# Swapping Fv side chains against a transposase zinc-finger protein

The target is an IS204/IS1001/IS1096/IS1165 transposase zinc-finger domain-containing protein from Candidatus Competibacteraceae, or possibly one domain of it: MTENEVFEMILGIKEIQVDRVDWQDQSLHIHCSSIFEETLCPHCLKKRQVVNQTYERSFRDLPIAGKEVYVHLNQRQFYCPDCDRYFNESFSFVDPKRTMTRRYERYVYECCKASTIQKISAQEVNAH

The starting binder is an antibody Fv: VH: EVQLQQSGPELVKPGASVKISCKASGYGITSRIVNWMKQSPEKSLEWIGEIDTRTGETTDNQKFKAKATLTVDKSSSTAYMQLKSLTSEDSAVYYCARNAFWYWGQGTSVTVSS VL: DIVLTQSPASLAVSLGQRATISCRASESLELYGFDLLQWYQQKPGQPPKVLIYANTNLFSGVPARFSGSGSGTDFSLNIHPVEEDDIAMYFCQQAYDTPYTFGGGTKLEIK

Co-folded model of the target and the binder:
């Protein structure tokens, strides 16, 4: 299995494919692209494929191999001729304008919320 | 809704060849890797190989190297598998899958009978 | 080739109880701290559907009563509580090295 295919499976984000993986000292940069050529207009729900421009996006994700993970992809802006409007594609794994994936935001929230409970539980579990 | 559409069922005689197609339905899919699987009548699954739809490069299971040929039409990103010199042992359901085996076609039944 | 040994071949479980399906690999499937093993459900006349990716991760849209556990060479799929909709075949599959291989399957029935 190629490195790209391995990271596709590890990331588990069904809308994207991995194009390149860059290993750095403390971070892992995974460059991705959408597997879909088309998207639905949020106003009329018709399929659109005319890309007006792209924006480089970077999203912090769960760690891999002890490294901080950044998922990079170009967010596309489409044109809807029926609505005469531009719209940015949305991604199921991140909220609009955020720089962290939903699962990373949840991970951070749960770690902070449960940190005291986990310390107490870890002390008790270590008696096994 | 994302679906991979495979060509229809094949009923063929021993020694014939068949060519099965696999393409995205609904949304256009541009993912590079297409995998092919055989499922025997007793539900056993076997990986046949994979093809990069951008380059046409393949990685084949040696068990199927003489049996199956994987190709792609790069302009449509449609993948094909040709099975040659068919015998009754080739009777099975054949699947394509994309993106880490997450998107599967509906399957193509191949029945080889004399 | 990496051999995946699934057990049992057939399993009958009462509604609401726990079903546990085992998959053992002939060699470690670990890469970068992840086990490259997937679990699938297949109903008659349908293609396999992924339930679990990278051993422990629930695929999008899959109910939380499915879970994967284990590491290295020994893996389990758990279904708790078992529902009627879970009557199906279940397969493990390794994506560590070519040729990619599947377990022999486990038929789940409600008793």
């Amino acid at each position: 299995m190629t490195e790209n295919e391995v990271f596709e499976m590890i990331l588990g984000i069904k809308e994207i494919q991995v194009d390149r993986v860059d290993w750095q000292d403390q971070s892992l940069h995974i460059h991705c692209s959408s597997i879909f050529e088309e998207t639905l207009c949020p106003h009329c729900l018709k399929k659109r494929q005319v890309v007006n421009q792209t924006y480089e996006r970077s999203f912090r994700d769960l760690p891999i191999a002890g490294k901080e993970v950044y998922v990079h992809l170009n967010q596309r802006q489409f044109y809807c001729p029926d609505c005469d409007r531009y719209f940015n594609e949305s991604f199921s794994f991140v909220d609009p304008k955020r720089t962290m994936t939903r699962r990373y935001e949840r991970y951070v929230y749960e770690c902070c919320k449960a940190s005291t409970i986990q310390k107490i539980s870890a002390q008790e579990v270590n008696a096994h | 809704e994302v679906q991979l559409q495979q060509s229809g069922p094949e009923l063929v005689k021993p020694g014939a060849s068949v060519k099965i197609s696999c393409k995205a339905s609904g949304y256009g899919i541009t993912s590079r890797i297409v995998n092919w699987m055989k499922q025997s009548p007793e539900k056993s699954l076997e990986w046949i190989g994979e093809i990069d739809t951008r380059t046409g490069e393949t990685t084949d299971n040696q068990k199927f190297k003489a049996k199956a040929t994987l190709t792609v039409d790069k302009s449509s990103s449609t993948a094909y598998m040709q099975l040659k010199s068919l015998t009754s042992e080739d009777s099975a359901v054949y699947y394509c899958a994309r993106n880490a085996f997450w998107y599967w076609g509906q399957g193509t039944s191949v029945t080889v009978s004399s | 080739d990496i051999v995946l040994t699934q057990s049992p071949a057939s399993l009958a479980v009462s509604l609401g109880q726990r079903a546990t399906i085992s998959c053992r690999a002939s060699e470690s499937l670990e890469l970068y701290g992840f086990d490259l093993l997937q679990w699938y459900q297949q109903k008659p006349g349908q293609p396999p559907k992924v339930l679990i990716y990278a051993n422990t991760n629930l695929f999008s849209g899959v109910p939380a009563r499915f879970s994967g556990s284990g590491s290295g060479t020994d893996f389990s799929l758990n279904i708790h509580p078992v529902e009627e909709d879970d009557i199906a075949m279940y397969f493990c599959q390794q994506a560590y090295d070519t040729p990619y291989t599947f377990g022999g399957g486990t038929k789940l029935e409600i008793k």

The site has two parts. VL and the VH CDR3 loop cover a largely hydrophobic target helix carrying Val6, Phe7, Met9 and Ile10, with Ile64 nearby. VH CDR1 lies along the target loop from Ile35 to Glu37.

Every structure and binding outcome here comes from a computational prediction, with no bench measurement behind it. Numbering is sequential along each chain, not an antibody scheme. Binder residues carry VH or VL, and all others are the target's. Each variant is built on the parent, meaning the best design so far.

## VL F34Y + L36G + F59L

VL F34Y + L36G + F59L is expected to weaken binding sharply. In the parent, VL Phe34 rests on Ile10 and Ile64, VL Leu36 covers Val6 and Met9, and VL Phe59 grazes Lys14. The variant cannot be placed reliably. Glycine may leave a hole over the helix, but three simultaneous swaps prevent assigning blame.

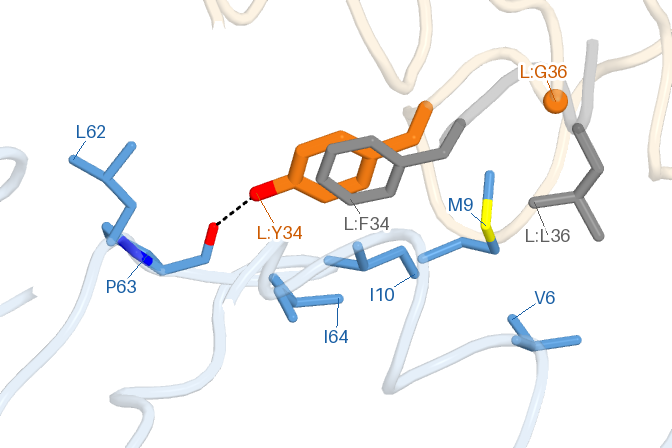
VL F34Y + L36G near target Val6, Met9, Ile10 and Ile64, with old side chains gray, new ones orange and target residues blue. Each close-up shows one of several predicted models, with close polar atoms joined by dashes; the description keeps to bonds found in a majority of the models.

## VH N99L

Here's the takeaway for VH N99L: predicted binding deteriorates. This CDR3 position touches Ile35 with either side chain. Elsewhere, VL picks up contacts with Glu3, Phe7 and Met9, while VH loses contacts with Glu5 and Glu8. Leucine is close to asparagine in size, so the missing polar amide may be what matters.

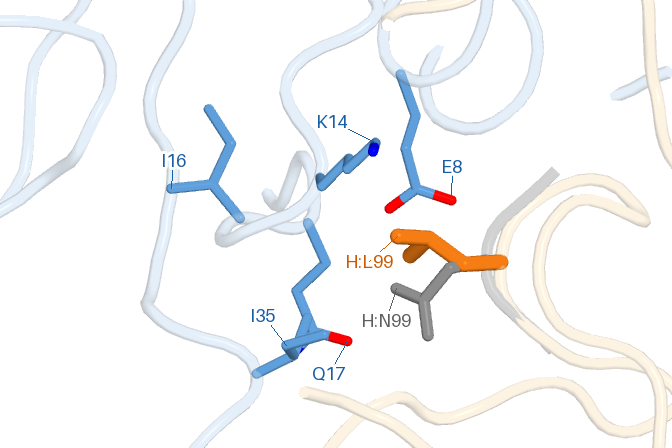
VH N99L beside target Lys14, Ile16 and Ile35.

## VL F34Y

The predicted effect of VL F34Y on binding, judged against the parent, is an improvement. The CDR1 ring stays against Ile10 and Ile64, and tyrosine adds a hydrogen bond to the Pro63 backbone. Nearby, VL Tyr32 gains a main-chain hydrogen bond with Ala65. The hydroxyl plausibly anchors the loop without sacrificing hydrophobic contact. This variant becomes the parent.

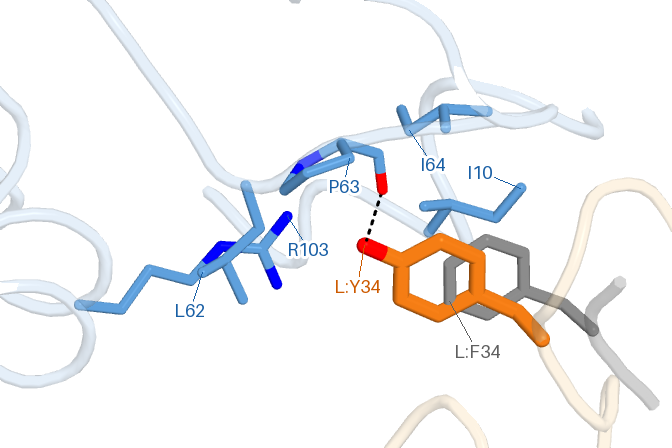
VL F34Y beside target Ile10, Pro63 and Ile64.

## VL Y34R

Introduced into this parent, VL Y34R is a major setback for modelled binding. The ring's packing and its Pro63 hydrogen bond disappear, and the Fv docks differently, with VL Arg34 against Leu40 and Leu45. A flexible, charged side chain is probably a poor match for the two isoleucines the ring covers.

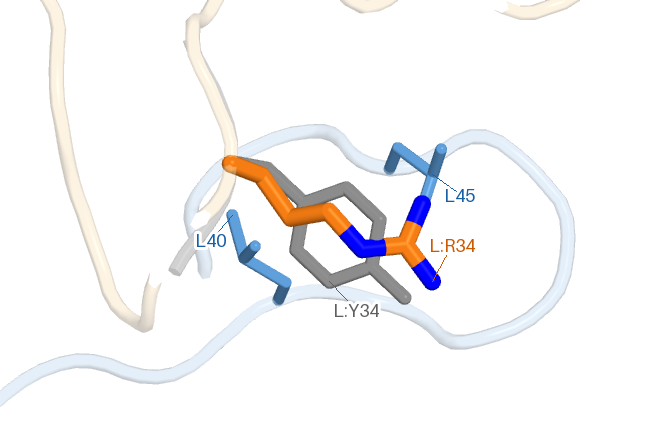
VL Y34R near target Leu40 and Leu45, with the old binder overlaid on the new pose.

## VL Y32D

VL Y32D is expected to weaken binding greatly. VL Tyr32, also in CDR1, sits among Val6, Phe7, Trp23, Ile64 and Ala65. With aspartate the binding mode changes, and the residue ends up against Leu40. Burying a carboxylate among nonpolar groups is costly, which may explain the move.

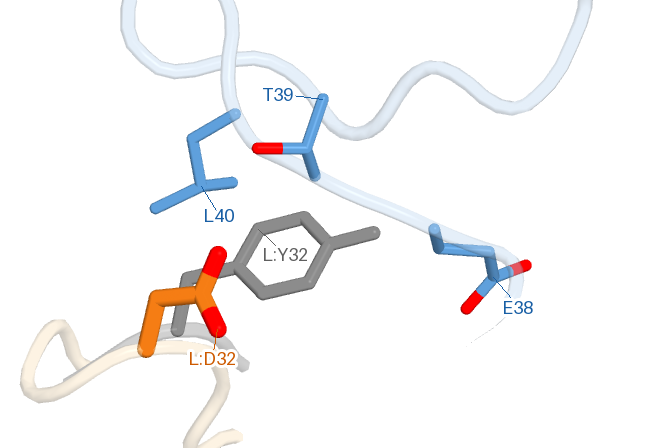
VL Y32D near target Glu38, Thr39 and Leu40, with the old binder overlaid on the new pose.

## VL Y32R

For VL Y32R, the takeaway is that computed binding declines. The Fv again shifts, with VL Arg32 touching Phe36, hydrogen bonding to Thr39 and approaching the like charge of Arg76. Both charges displace this position from its hydrophobic patch, suggesting that the patch disfavors charge of either sign.

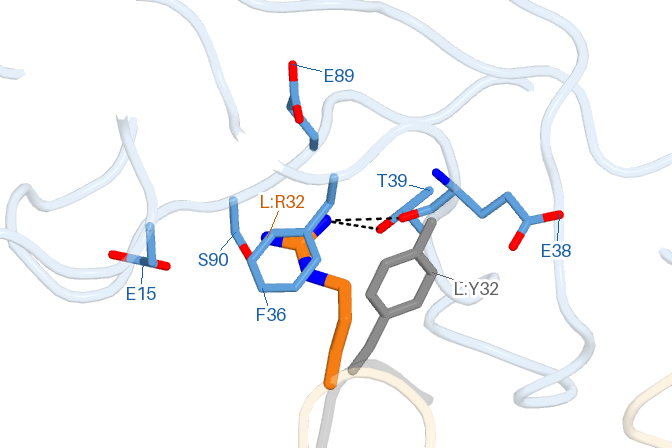
VL Y32R near target Phe36 and Thr39, with the old binder overlaid on the new pose.

## VL Y53I

Judged against the parent, the predicted effect of VL Y53I is about neutral. The framework tyrosine touches Leu11 and Gly12 and hydrogen bonds to Arg103 and the Leu11 backbone. Isoleucine keeps only the Gly12 contact. New hydrogen bonds, from VL Ser60 to Lys14 and VL Tyr100 to the Met1 backbone, may compensate, although VH CDR1 loses some too. The swap is not kept.

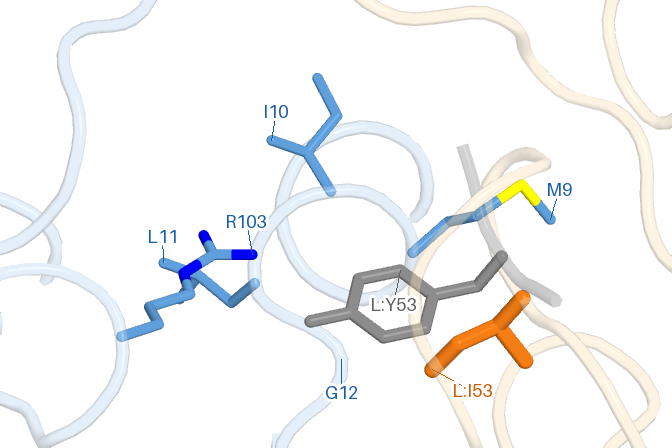
VL Y53I beside target Leu11, Gly12 and Arg103.

## VL Y32L

Introduced into this binder, VL Y32L is an improvement for predicted binding. Leucine gives up Val6 and Trp23, picks up Ile10, and keeps Phe7, Ile64 and Ala65, including the main-chain hydrogen bond. Taken with the charged variants, this suggests that the position needs a hydrophobic fit but no aromatic ring. The parent now carries VL Y32L + F34Y.

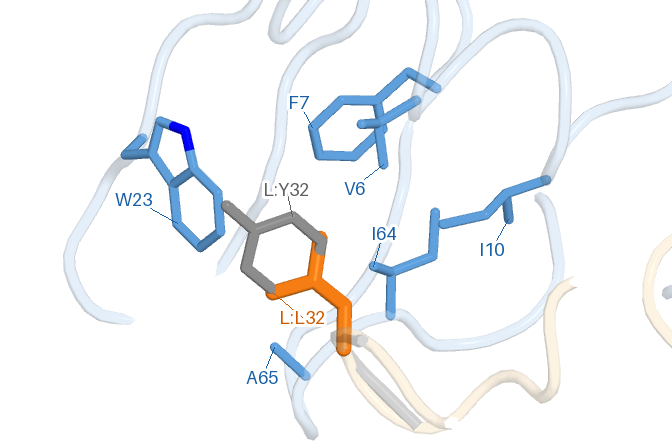
VL Y32L among target Phe7, Ile10, Trp23, Ile64 and Ala65.

## VH I29F + VH I33N + VL L31Q

VH I29F + VH I33N + VL L31Q is expected to weaken binding substantially. VH Ile29 leans on Phe36, whereas phenylalanine finds no consistent partner. VH Asn33 turns a packing contact with Glu5 into a hydrogen bond, and VL Gln31 retains the Val6 contact.

VH Arg32 gains a salt bridge with Glu8, but the VH CDR1 backbone loses hydrogen bonds to Gln17 and Lys47. That loop may be seated less well, though no single swap can be blamed.

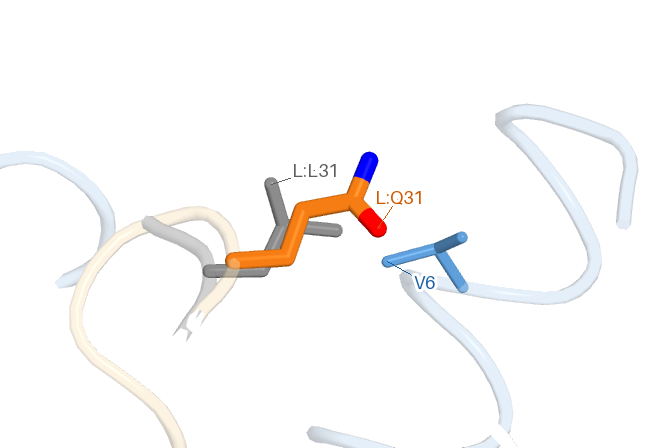
VL L31Q beside target Val6.

## VH G28E + VH N99T + VL A95I

Here's the takeaway for VH G28E + VH N99T + VL A95I: modelled binding deteriorates badly. In the current parent, VH Gly28 shares a main-chain hydrogen bond with Glu37, and VL Ala95 touches Met9. VH Asn99 hydrogen bonds to the Lys14 and Ile16 backbones while touching Ile35. The variant has no dependable docking geometry, so crowding at the two small residues and loss of the amide are only candidate explanations.

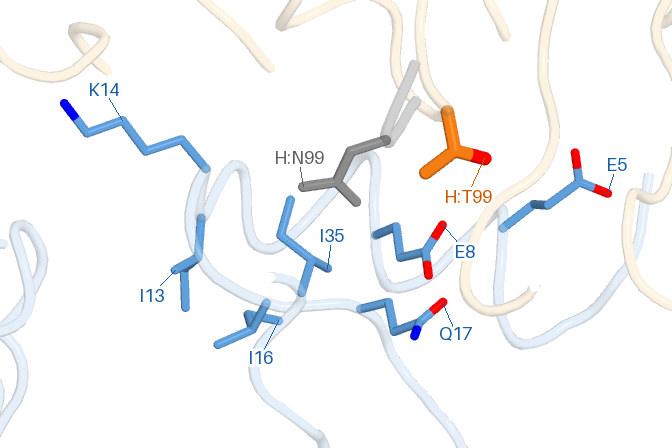
VH N99T near target Lys14, Ile16 and Ile35, with the variant overlaid on the parent's pose.

## VH A100V

The computed effect of VH A100V on binding, relative to the parent, is a large reduction. Valine keeps this CDR3 position's Met9 contact and adds Glu5, and VH Trp102 gains contacts on the same helix. Meanwhile, VH CDR1 loses packing on Phe36 and Glu37 and a main-chain hydrogen bond to the latter. In this parent, the extra bulk may favor one part of the site at the other's expense.

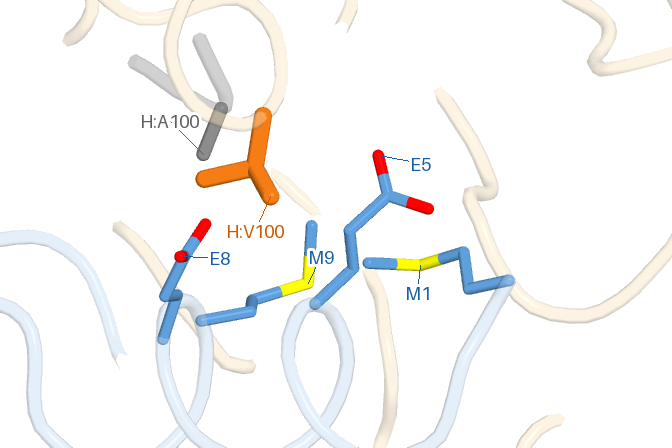
VH A100V beside target Met1, Glu5, Glu8 and Met9.

## VH T30S + VL F59H + VL Y100D

Introduced together, VH T30S + VL F59H + VL Y100D are a severe setback for predicted binding. In the parent, VH Thr30 hydrogen bonds with Gln17 and the Ile35 backbone and rests against Glu37. VL Phe59 skims Gly12 and Lys14, and VL Tyr100 touches Met1. The variant's placement is too uncertain to tell whether the lost methyl group, the more polar ring or the new charge matters most.

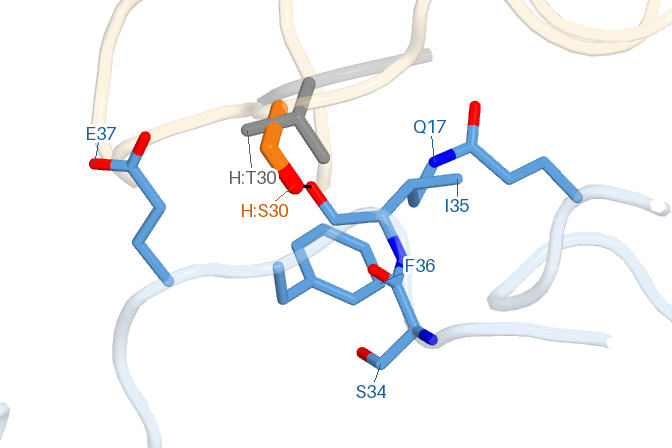
VH T30S beside target Gln17, Ile35 and Glu37.

## VH N99M

VH N99M is expected to weaken binding markedly. Methionine contacts Gln17 and Ile35 but loses asparagine's hydrogen bonds to the Lys14 and Ile16 backbones. The bond between VH Gly28 and Glu37 also goes. As with leucine, the likely lesson is that hydrophobic contact cannot replace this amide, and the threonine-containing triple is consistent with that.

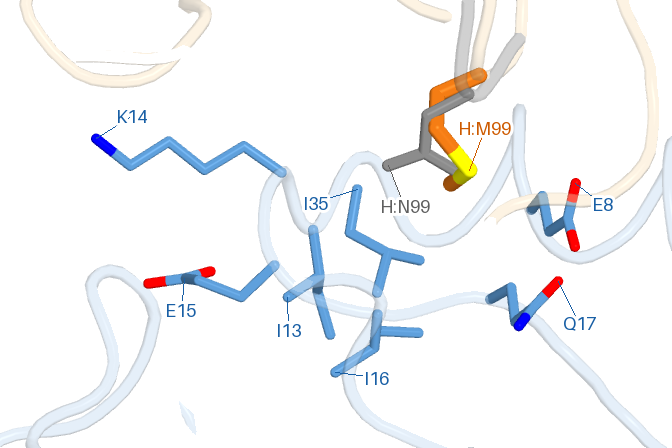
VH N99M beside target Lys14, Ile16, Gln17 and Ile35.

## VH G26E + VH A100V + VL F59L

The takeaway for VH G26E + VH A100V + VL F59L is that predicted binding improves. VH Glu26 only brushes Lys47, losing glycine's backbone hydrogen bond to it. VH Val100 stays on Met9, now joined by VH Trp102 and VL Tyr100. In CDR2, VL Leu59 settles against Lys14, which phenylalanine only grazes, and VL Ser60 trades packing on that lysine for a backbone hydrogen bond.

Closer packing around Met9 and Lys14 may explain the gain. Yet VH A100V alone is strongly unfavorable in the same parent, so context matters and the credit belongs to the combination. All three swaps pass into the new parent.

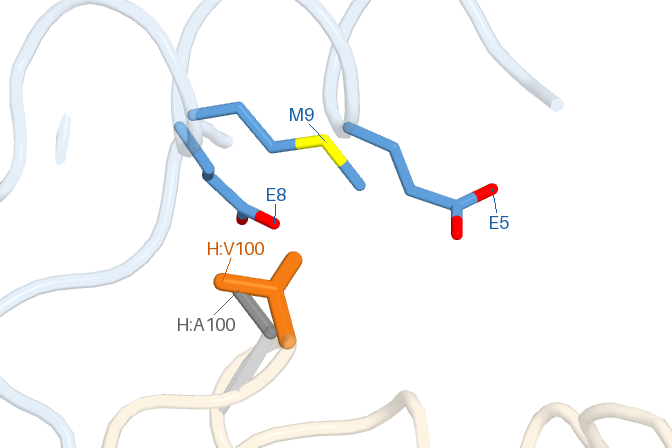
VH A100V beside target Glu5, Glu8 and Met9.

## VH Y27R

Against the new parent, the modelled effect of VH Y27R on binding is roughly neutral. This CDR1 position keeps Phe36, loses Leu40 and gains hydrogen bonds to the Glu37 and Glu38 backbones. VH Glu26 also forms a salt bridge with Lys47. The polar gains may merely offset the lost packing and the cost of shedding water. Tyrosine stays.

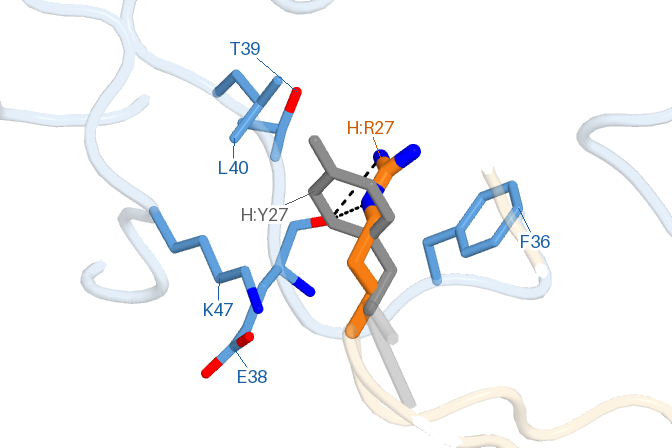
VH Y27R beside target Phe36, Glu38, Leu40 and Lys47.

## VH G28A

Introduced into this binder, VH G28A is an essentially neutral change for predicted binding. In this parent, glycine makes only glancing contact with Ile35, Phe36 and Glu37, and alanine does the same. The surrounding loop regains backbone hydrogen bonds to Gln17 and Lys47, while VH Tyr27 loses Leu40. The methyl group seems tolerated, but the swap is not carried forward.

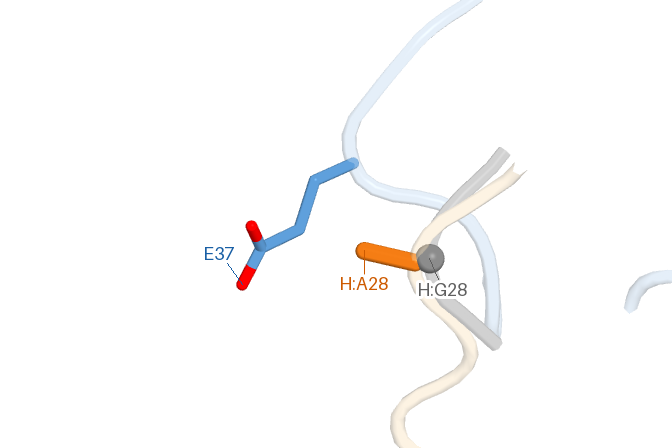
VH G28A beside target Glu37.

## The best design and what this target wants

The best design carries VH G26E + A100V and VL Y32L + F34Y + F59L. It has a confidently modelled interface and is predicted to bind far better than the starting Fv.

Its sequence is: VH: EVQLQQSGPELVKPGASVKISCKASEYGITSRIVNWMKQSPEKSLEWIGEIDTRTGETTDNQKFKAKATLTVDKSSSTAYMQLKSLTSEDSAVYYCARNVFWYWGQGTSVTVSS VL: DIVLTQSPASLAVSLGQRATISCRASESLELLGYDLLQWYQQKPGQPPKVLIYANTNLLSGVPARFSGSGSGTDFSLNIHPVEEDDIAMYFCQQAYDTPYTFGGGTKLEIK

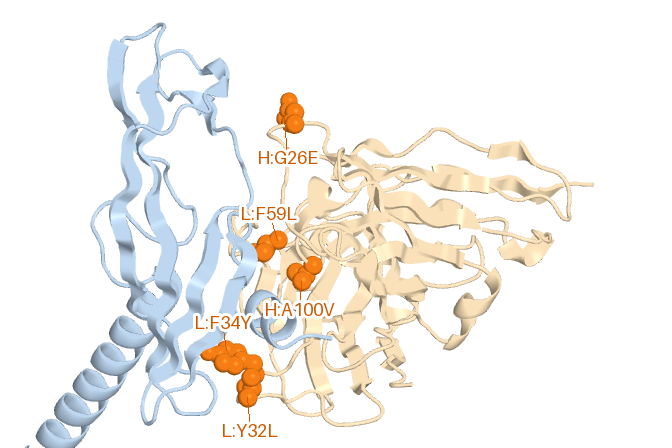
The whole final complex, with the target pale blue, the binder pale orange and side chains that differ from the start as orange spheres.

On the VL side, the predictions favor hydrophobic cover for Phe7, Ile10 and Ile64. Leucine suits VL position 32, and tyrosine suits VL position 34, where it can both pack and hydrogen bond to the Pro63 backbone. Met9 is surrounded by VH Val100, VH Phe101, VH Trp102, VL Ala95 and VL Tyr100, though the valine is favored only in the variant that also carries VH Glu26 and VL Leu59.

Where the target offers backbone, the predictions favor polar partners: VH Asn99 for Lys14 and Ile16 and, on structural evidence alone, VH Thr30 for Ile35. VH positions 27 and 28 and VL position 53 each tolerate the one alternative tried.

The predictions disfavor charge at VL position 32, arginine at VL position 34 and hydrophobic replacements for VH Asn99. They also caution against gaining contact on the helix while loosening VH CDR1 from the target's Ile35 to Glu37 loop.